Engineer: The target is a lumazine-binding protein from Phyllobacteriaceae, and the binder is a 64-residue minibinder.

Target sequence: MTSDIAEVESAVWAYLNALHDGDVAGLARVFAPTSALYASAEGAATALAIEPWLDRVRNRKSARDSGYDARNQIHSIEVVGDMAMAKVSSVFPPKQFTDFLSLVRTNEGWRIAAKTYHAEDVPERHP

Starting binder: MTRREELREILEAAKSAEQAKREARRLLAQGEDPDELYEIAQELAEDNPEVYDEAISFIADFMH

Predicted complex (target, then binder):
């Protein structure tokens, strides 16, 4: 009946493309309304709810509008019933970001329920 | 004075890369918008890159 991995991969690409383009409507579609973004900052776990994050995306210049080509990768996808996870990376110079995305299946399709991320300098380092 | 102008004055007062990064860290911990701080730091770096380049890189960690 279903290719769950293909459906999850489609949702993950929709996220990566909308992020690169600064496409707020596309991001709002692929995130669950109860979702949030998480990271480690200054030794503490931080959380940013989806709506405030969408406001930031709306008010900033996207990577595409900044003149960068997309450098997105899906490293892995794992599906367990109505739950999935994906490891992905994207680049917005001078940073590369790795995301662990948790997704859930809903009546409206697969939705990102949580994004945990890590930032680092773009791989070309000088001694 | 707008909040953006207040943030610029705080960052502009920095005398060293260490101070600029420290101020950026404090403002981010207070919940200030990293995208706005990034733009401000880039503007300041046009005249003083040695003071603001490290702060810019640090702020970018929060812009995802």
């Amino acid at each position: 009946m279903t290719s769950d991995i293909a459906e999850v991969e489609s949702a993950v690409w929709a996220y990566l493309n909308a992020l690169h383009d600064g496409d707020v409507a596309g991001l709002a579609r692929v995130f669950a309304p109860t979702s949030a973004l998480y990271a480690s900052a200054e030794g503490a776990a931080t959380a940013l709810a989806i709506e405030p994050w969408l406001d930031r995306v709306r008010n900033r210049k996207s990577a595409r509008d900044s003149g960068y080509d997309a450098r997105n990768q899906i490293h892995s996808i794992e599906v367990v019933g109505d739950m999935a996870m994906a490891k992905v990376s994207s680049v917005f110079p001078p940073k590369q970001f790795t995301d662990f995305l948790s997704l859930v299946r809903t009546n409206e399709g697969w939705r990102i329920a949580a994004k945990t991320y890590h930032a680092e300098d773009v791989p070309e380092r000088h001694p | 004075m707008t909040r953006r102008e207040e943030l610029r004055e705080i960052l502009e007062a920095a005398k060293s890369a260490e101070q600029a990064k420290r101020e950026a860290r404090r403002l981010l911990a207070q919940g200030e918008d990293p995208d706005e701080l990034y733009e401000i730091a880039q503007e300041l770096a046009e005249d003083n890159p040695e003071v603001y380049d490290e702060a810019i890189s640090f702020i970018a960690d929060f812009m995802h």

What is the site like?

Analyst: It combines strand residues such as Phe92, Lys95 and Tyr117, helix residues Trp53 and Arg56, and loop residues including Glu42, Arg60 and Pro94. All structures, and the effect of every change, are inferred from a model's predictions rather than measured. Each step is compared with the reference, the best design so far. Initially that is the starting binder, which the model cannot place reliably on the target.

Engineer: What does F58Y do, in the binder's fourth helix?

Analyst: It is predicted to be neutral, so Phe58 stays. Tyrosine adds a hydroxyl to the ring, but the binder's placement is uncertain with either residue.

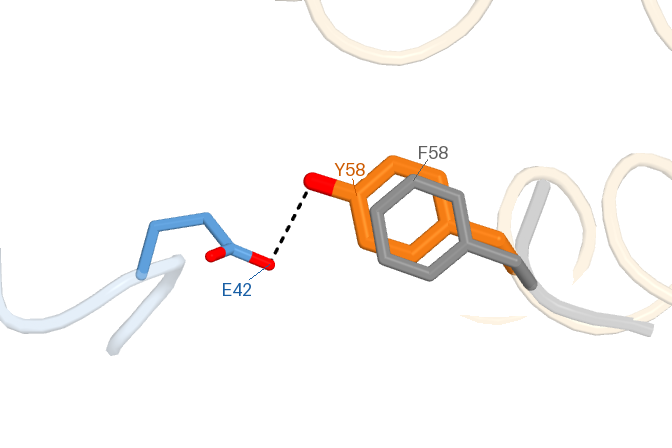
F58Y is shown with the old side chain gray, the new one orange and target Glu42 blue. In every panel, a dashed line is a polar contact in that particular model; the discussion ignores those that don't recur across predictions.

Engineer: And M63E, in the binder's tail?

Analyst: That is a predicted loss, and it is dropped. A flexible hydrophobic side chain becomes an acid, but neither version has a dependable pose to explain the result.

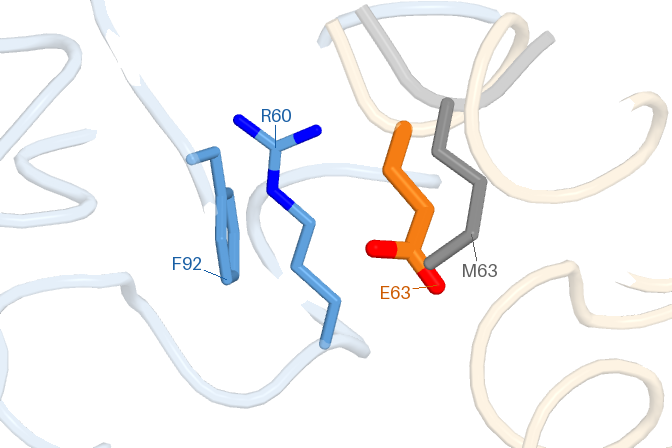
M63E is shown with target Arg60 and Phe92.

Engineer: How about A60E, in the fourth helix?

Analyst: The binder is less likely to bind, by the model, so Ala60 remains. Glutamate adds bulk and charge, and without trustworthy contacts I cannot say which matters.

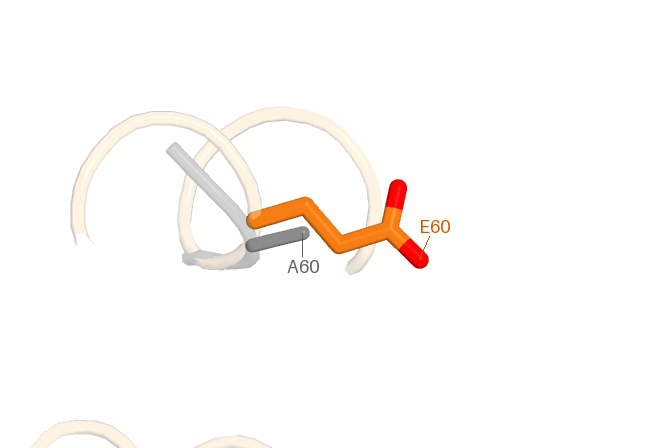
A60E is shown with the old binder laid onto the new pose and no target residue close enough to draw.

Engineer: What about R8H, in the first helix?

Analyst: It makes no appreciable predicted difference. With the shorter, mostly uncharged histidine, the binder still has no settled position, and the starting design remains the reference.

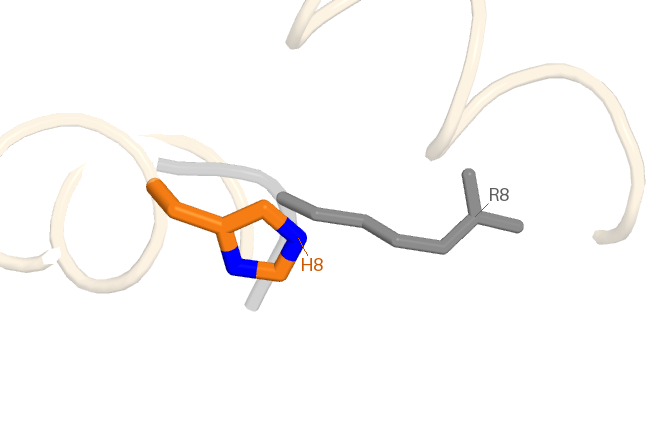
R8H is shown with no target residue near enough to draw.

Engineer: What happens with M63R?

Analyst: It brings a large predicted gain and becomes the reference. The previously unplaced binder now has a credible pose, with Arg63 resting against target Phe92 and making a backbone hydrogen bond to target Arg60. Arginine's long chain and flat, charged tip can suit an aromatic neighbor, which may be its advantage over methionine and glutamate.

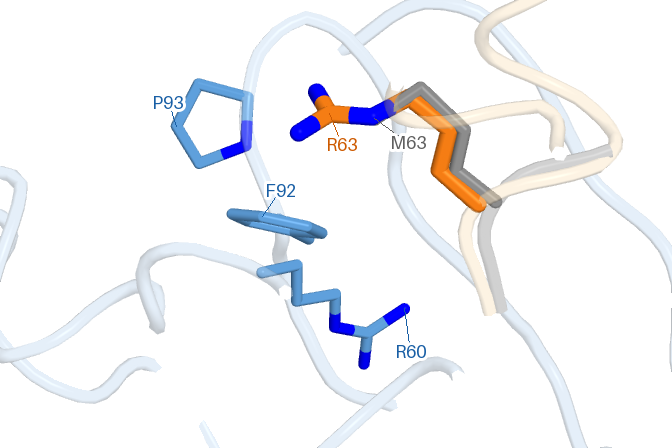
M63R is shown with target Arg60, Phe92 and Pro93.

Engineer: With Arg63 in place, what does A60M do?

Analyst: It is predicted to be strongly deleterious and is discarded. Binder Ala60 sits against target Pro94 and Lys95, whereas the methionine variant has no reliable pose. The likely reading is that there is room for a methyl group but not a long side chain.

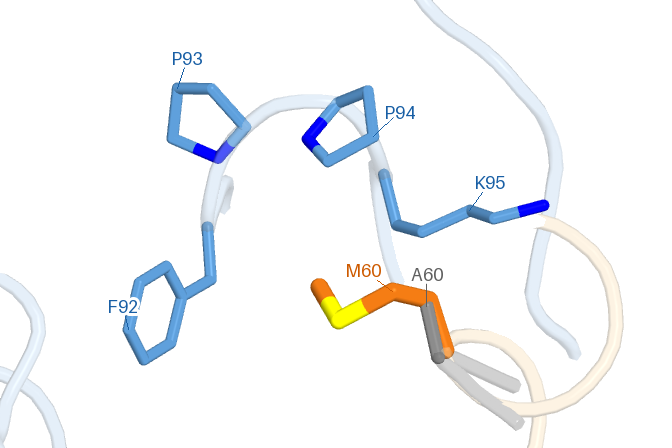
A60M is shown with target Phe92, Pro93, Pro94 and Lys95.

Engineer: And next door, D61K?

Analyst: The prediction is essentially unchanged, so Asp61 stays. Its salt bridge to target Lys95 is lost, but the new lysine lies against Lys95 and preserves contact with target Ala119. Binder His64 also trades a backbone hydrogen bond to target Lys115 for one to Arg60. Tolerance of a reversed charge suggests that the salt bridge is dispensable.

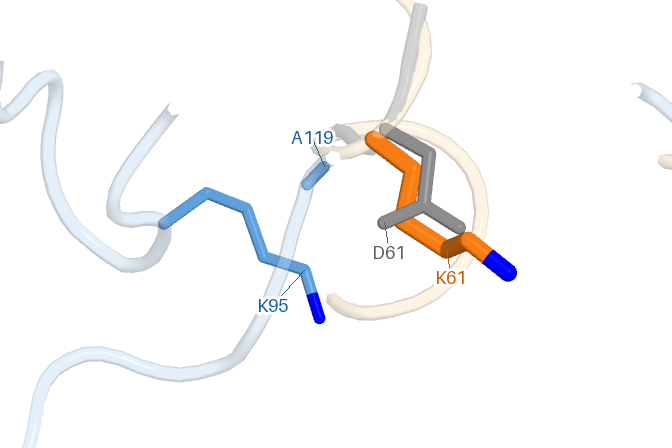
D61K is shown with target Lys95 and Ala119.

Engineer: How does A60S fare?

Analyst: It is about as likely to bind, by the model, and the reference keeps alanine. Serine touches target Pro94 and Lys95 just as alanine does. A hydroxyl seems acceptable here when the side chain stays small.

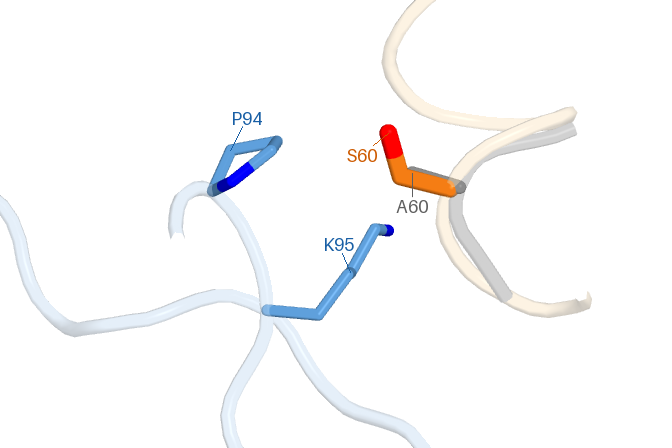
A60S is shown with target Pro94 and Lys95.

Engineer: What about A60V and D61L together?

Analyst: The pair gives a large predicted loss, and neither is kept. In the reference, Ala60 meets target Pro94 and Lys95, while Asp61 pairs with Lys95 and touches Ala119. The variant cannot be placed with confidence. Branched valine could crowd the space at position 60, but this step does not separate its effect from leucine's.

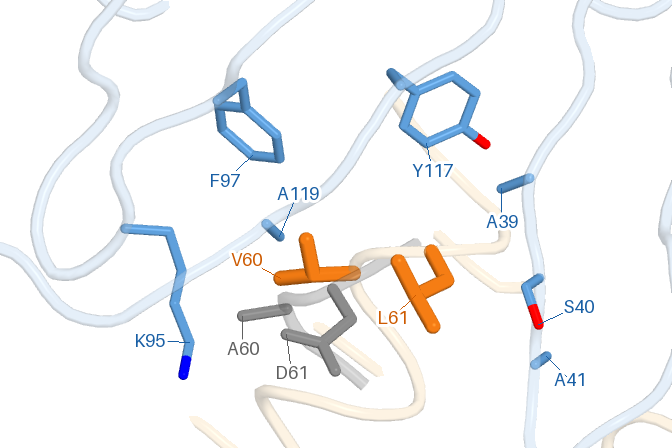
A60V and D61L are shown with target Ala39, Ser40, Ala41, Lys95, Phe97, Tyr117 and Ala119.

Engineer: What does D35K do, in the third helix?

Analyst: By the model, the binder is far less likely to bind, so Asp35 is retained. That aspartate lies against target Arg60 and forms a salt bridge with it; with lysine, the pose becomes uncertain. Putting a positive charge beside arginine probably turns attraction into repulsion.

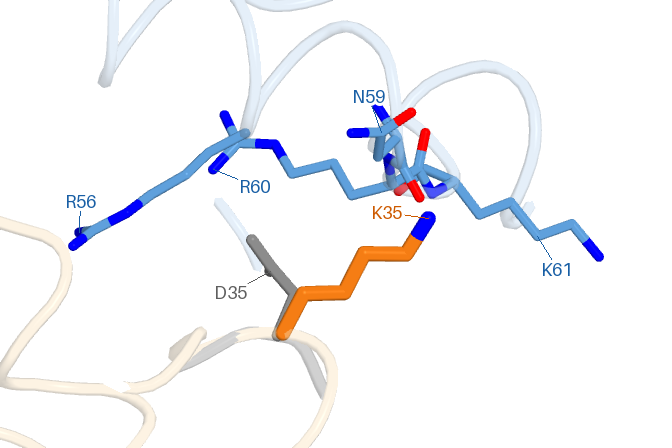
D35K is shown with target Arg56, Asn59, Arg60 and Lys61, the variant laid onto the earlier design's pose.

Engineer: And D61Y combined with H64I?

Analyst: Together they are predicted to be strongly deleterious, and both are dropped. The binder's terminal His64 nestles among target Phe97, Asp99, Lys115 and Tyr117, with hydrogen bonds to Asp99 and Lys115 and backbone ones to Trp53 and Lys115. Binder Asp61 meets target Lys95 and Ala119. No dependable pose survives the changes. Lost histidine bonding or tyrosine's bulk could be responsible, but neither is isolated.

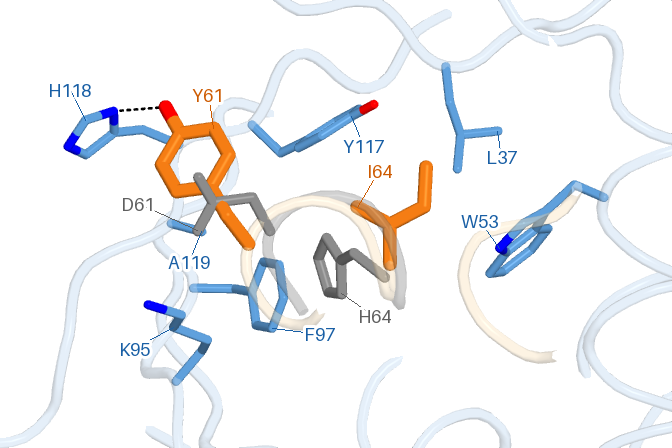
D61Y and H64I are shown with target Leu37, Trp53, Lys95, Phe97, Tyr117, His118 and Ala119.

Engineer: What comes of R63H?

Analyst: A large predicted loss, so Arg63 stays. Its contact with target Phe92 and backbone bond to Arg60 give way to an uncertain placement. Histidine may lack the reach or positive charge needed here, which would also fit the poorer predictions for methionine and glutamate.

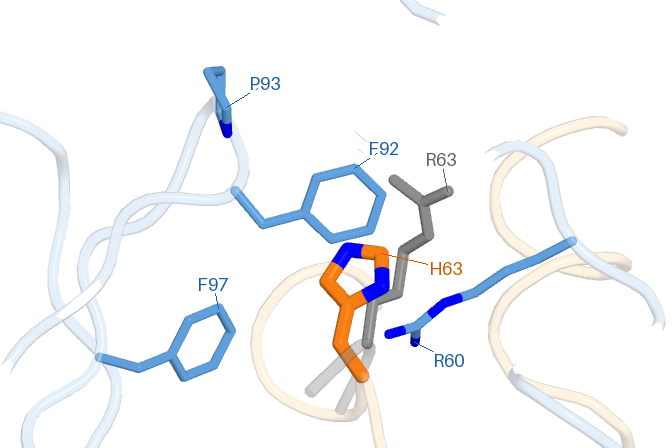
R63H is shown with target Arg60, Phe92, Pro93 and Phe97, the variant laid onto the earlier design's pose.

Engineer: How about A60F?

Analyst: The model makes binding much less likely, and the change is rejected. Alanine fits against target Pro94 and Lys95, but phenylalanine leaves the binder without a convincing pose. As with methionine, crowding is the probable cause.

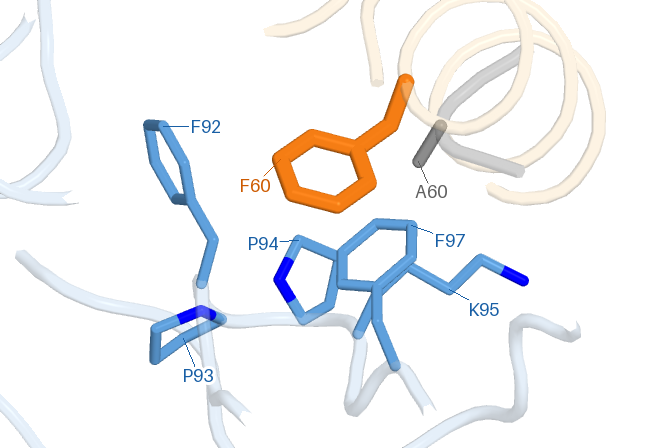
A60F is shown with target Phe92, Pro93, Pro94, Lys95 and Phe97.

Engineer: What does D61T do?

Analyst: It is predicted to be neutral, leaving the reference as it is. Threonine keeps the contact with target Ala119 and gives up the salt bridge to Lys95, again suggesting that this charge pair adds little.

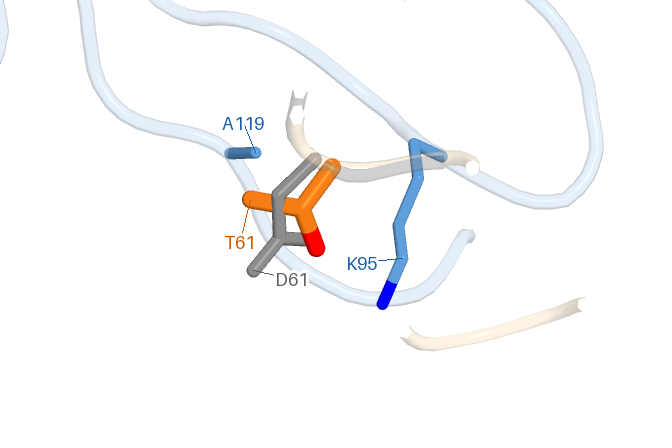
D61T is shown with target Lys95 and Ala119.

Engineer: And H64P?

Analyst: This is a large predicted gain, and Pro64 joins Arg63 in the reference. Histidine's contacts with target Phe97, Asp99 and Lys115 disappear. Proline keeps the Tyr117 contact and the backbone hydrogen bond to Trp53, and adds contact with Leu37 and a backbone bond to Arg60. Its compact ring may suit that hydrophobic patch while stiffening the tail. Isoleucine offers no such constraint, though it appears only in a paired change.

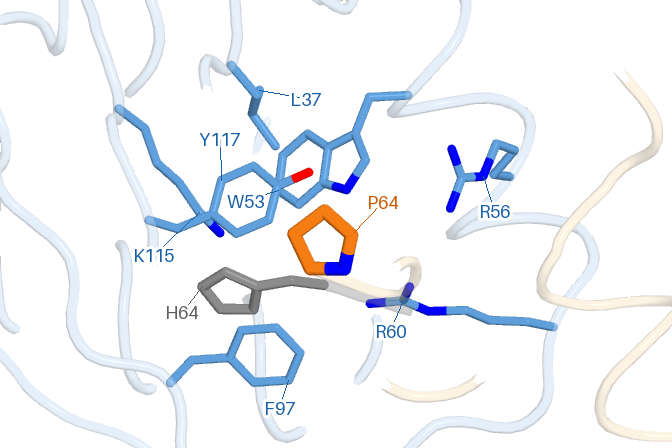
H64P is shown with target Leu37, Trp53, Arg56, Arg60, Phe97, Lys115 and Tyr117.

Engineer: What about Y38F, in the third helix, together with D61I?

Analyst: The pair is predicted to be beneficial, and both are carried forward. Binder Phe38 leans on target Pro94 as tyrosine does, while Ile61 keeps the Ala119 contact and loses the Lys95 salt bridge. More hydrophobic side chains may suit proline and alanine as partners, but neither change can take the credit alone.

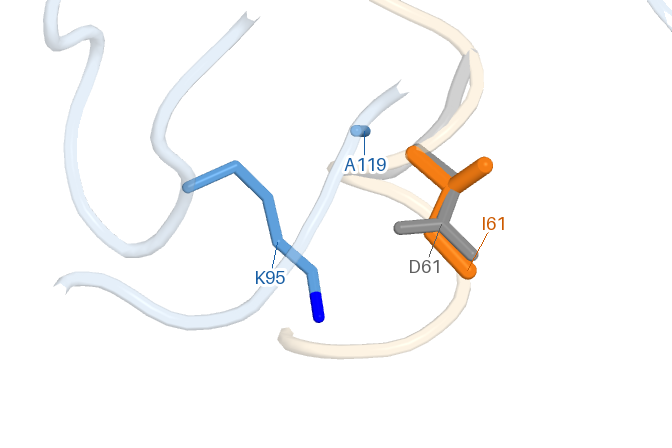
D61I is shown with target Lys95 and Ala119.

Engineer: On this reference, how does A60F fare?

Analyst: It is again a large predicted loss, and Ala60 stays. Alanine still meets target Pro94 and Lys95, and the phenylalanine variant again cannot be placed reliably. The changes elsewhere apparently open no extra room.

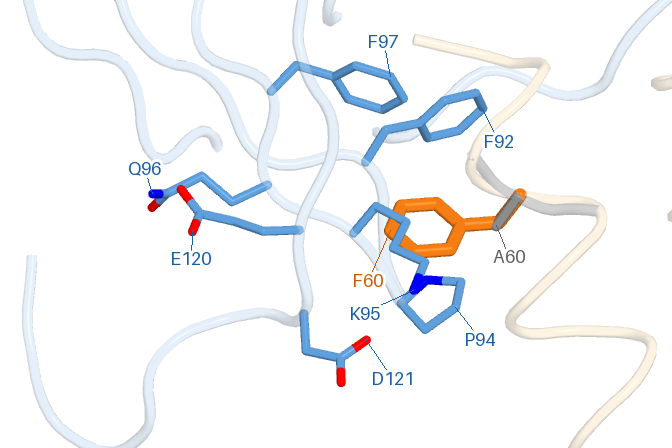
A60F is shown with target Phe92, Pro94, Lys95, Gln96, Phe97, Glu120 and Asp121, the variant laid onto the earlier design's pose.

Engineer: And R25M, in the second helix?

Analyst: That design is less likely to bind, by the model, so Arg25 is kept. The arginine forms a salt bridge with target Glu42, which methionine only grazes. Losing the charge pair plausibly explains the decline.

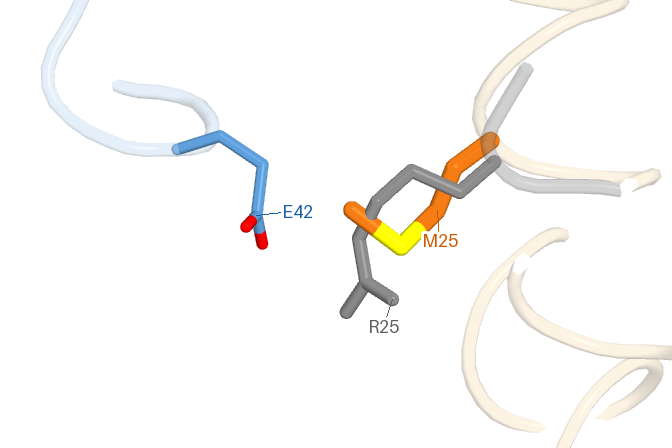
R25M is shown with target Glu42.

Engineer: Which design comes out best overall?

Analyst: The one carrying Y38F, D61I, M63R and H64P. By the model, it is far more likely to bind than the starting binder, and its interface is predicted with confidence.

Its sequence: MTRREELREILEAAKSAEQAKREARRLLAQGEDPDELFEIAQELAEDNPEVYDEAISFIAIFRP

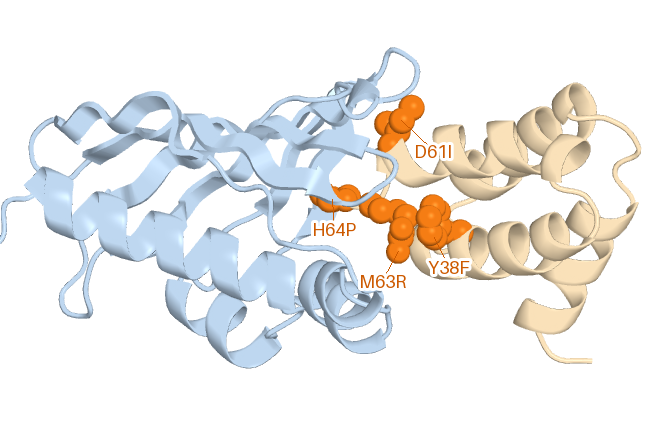
The whole final complex is shown with the target pale blue, the binder pale orange and side chains that differ from the start as orange spheres.

Engineer: So what does this target want from a binder?

Analyst: The predictions favor a tail with arginine at 63 against target Phe92, and proline at 64 against Leu37 and Tyr117, with backbone bonds to Trp53 and Arg60. They also favor an acid at binder position 35, which pairs with target Arg56 and Arg60 in the final design, and arginine at 25 opposite target Glu42.

Binder Phe38 and Ile61 are favored as a pair, meeting target Pro94 and Ala119, although position 61 also tolerates aspartate, lysine and threonine. Binder Phe58 touches target Glu42, Ser57 hydrogen-bonds to Lys95, and Asp33, Pro34 and Phe62 engage target Arg56, but no step establishes how much those contacts matter.

Binder position 60 is best kept small, alanine or serine, against target Pro94 and Lys95. The predictions argue against bulk there, against a positive charge at 35, and against giving up the arginine at either 25 or 63.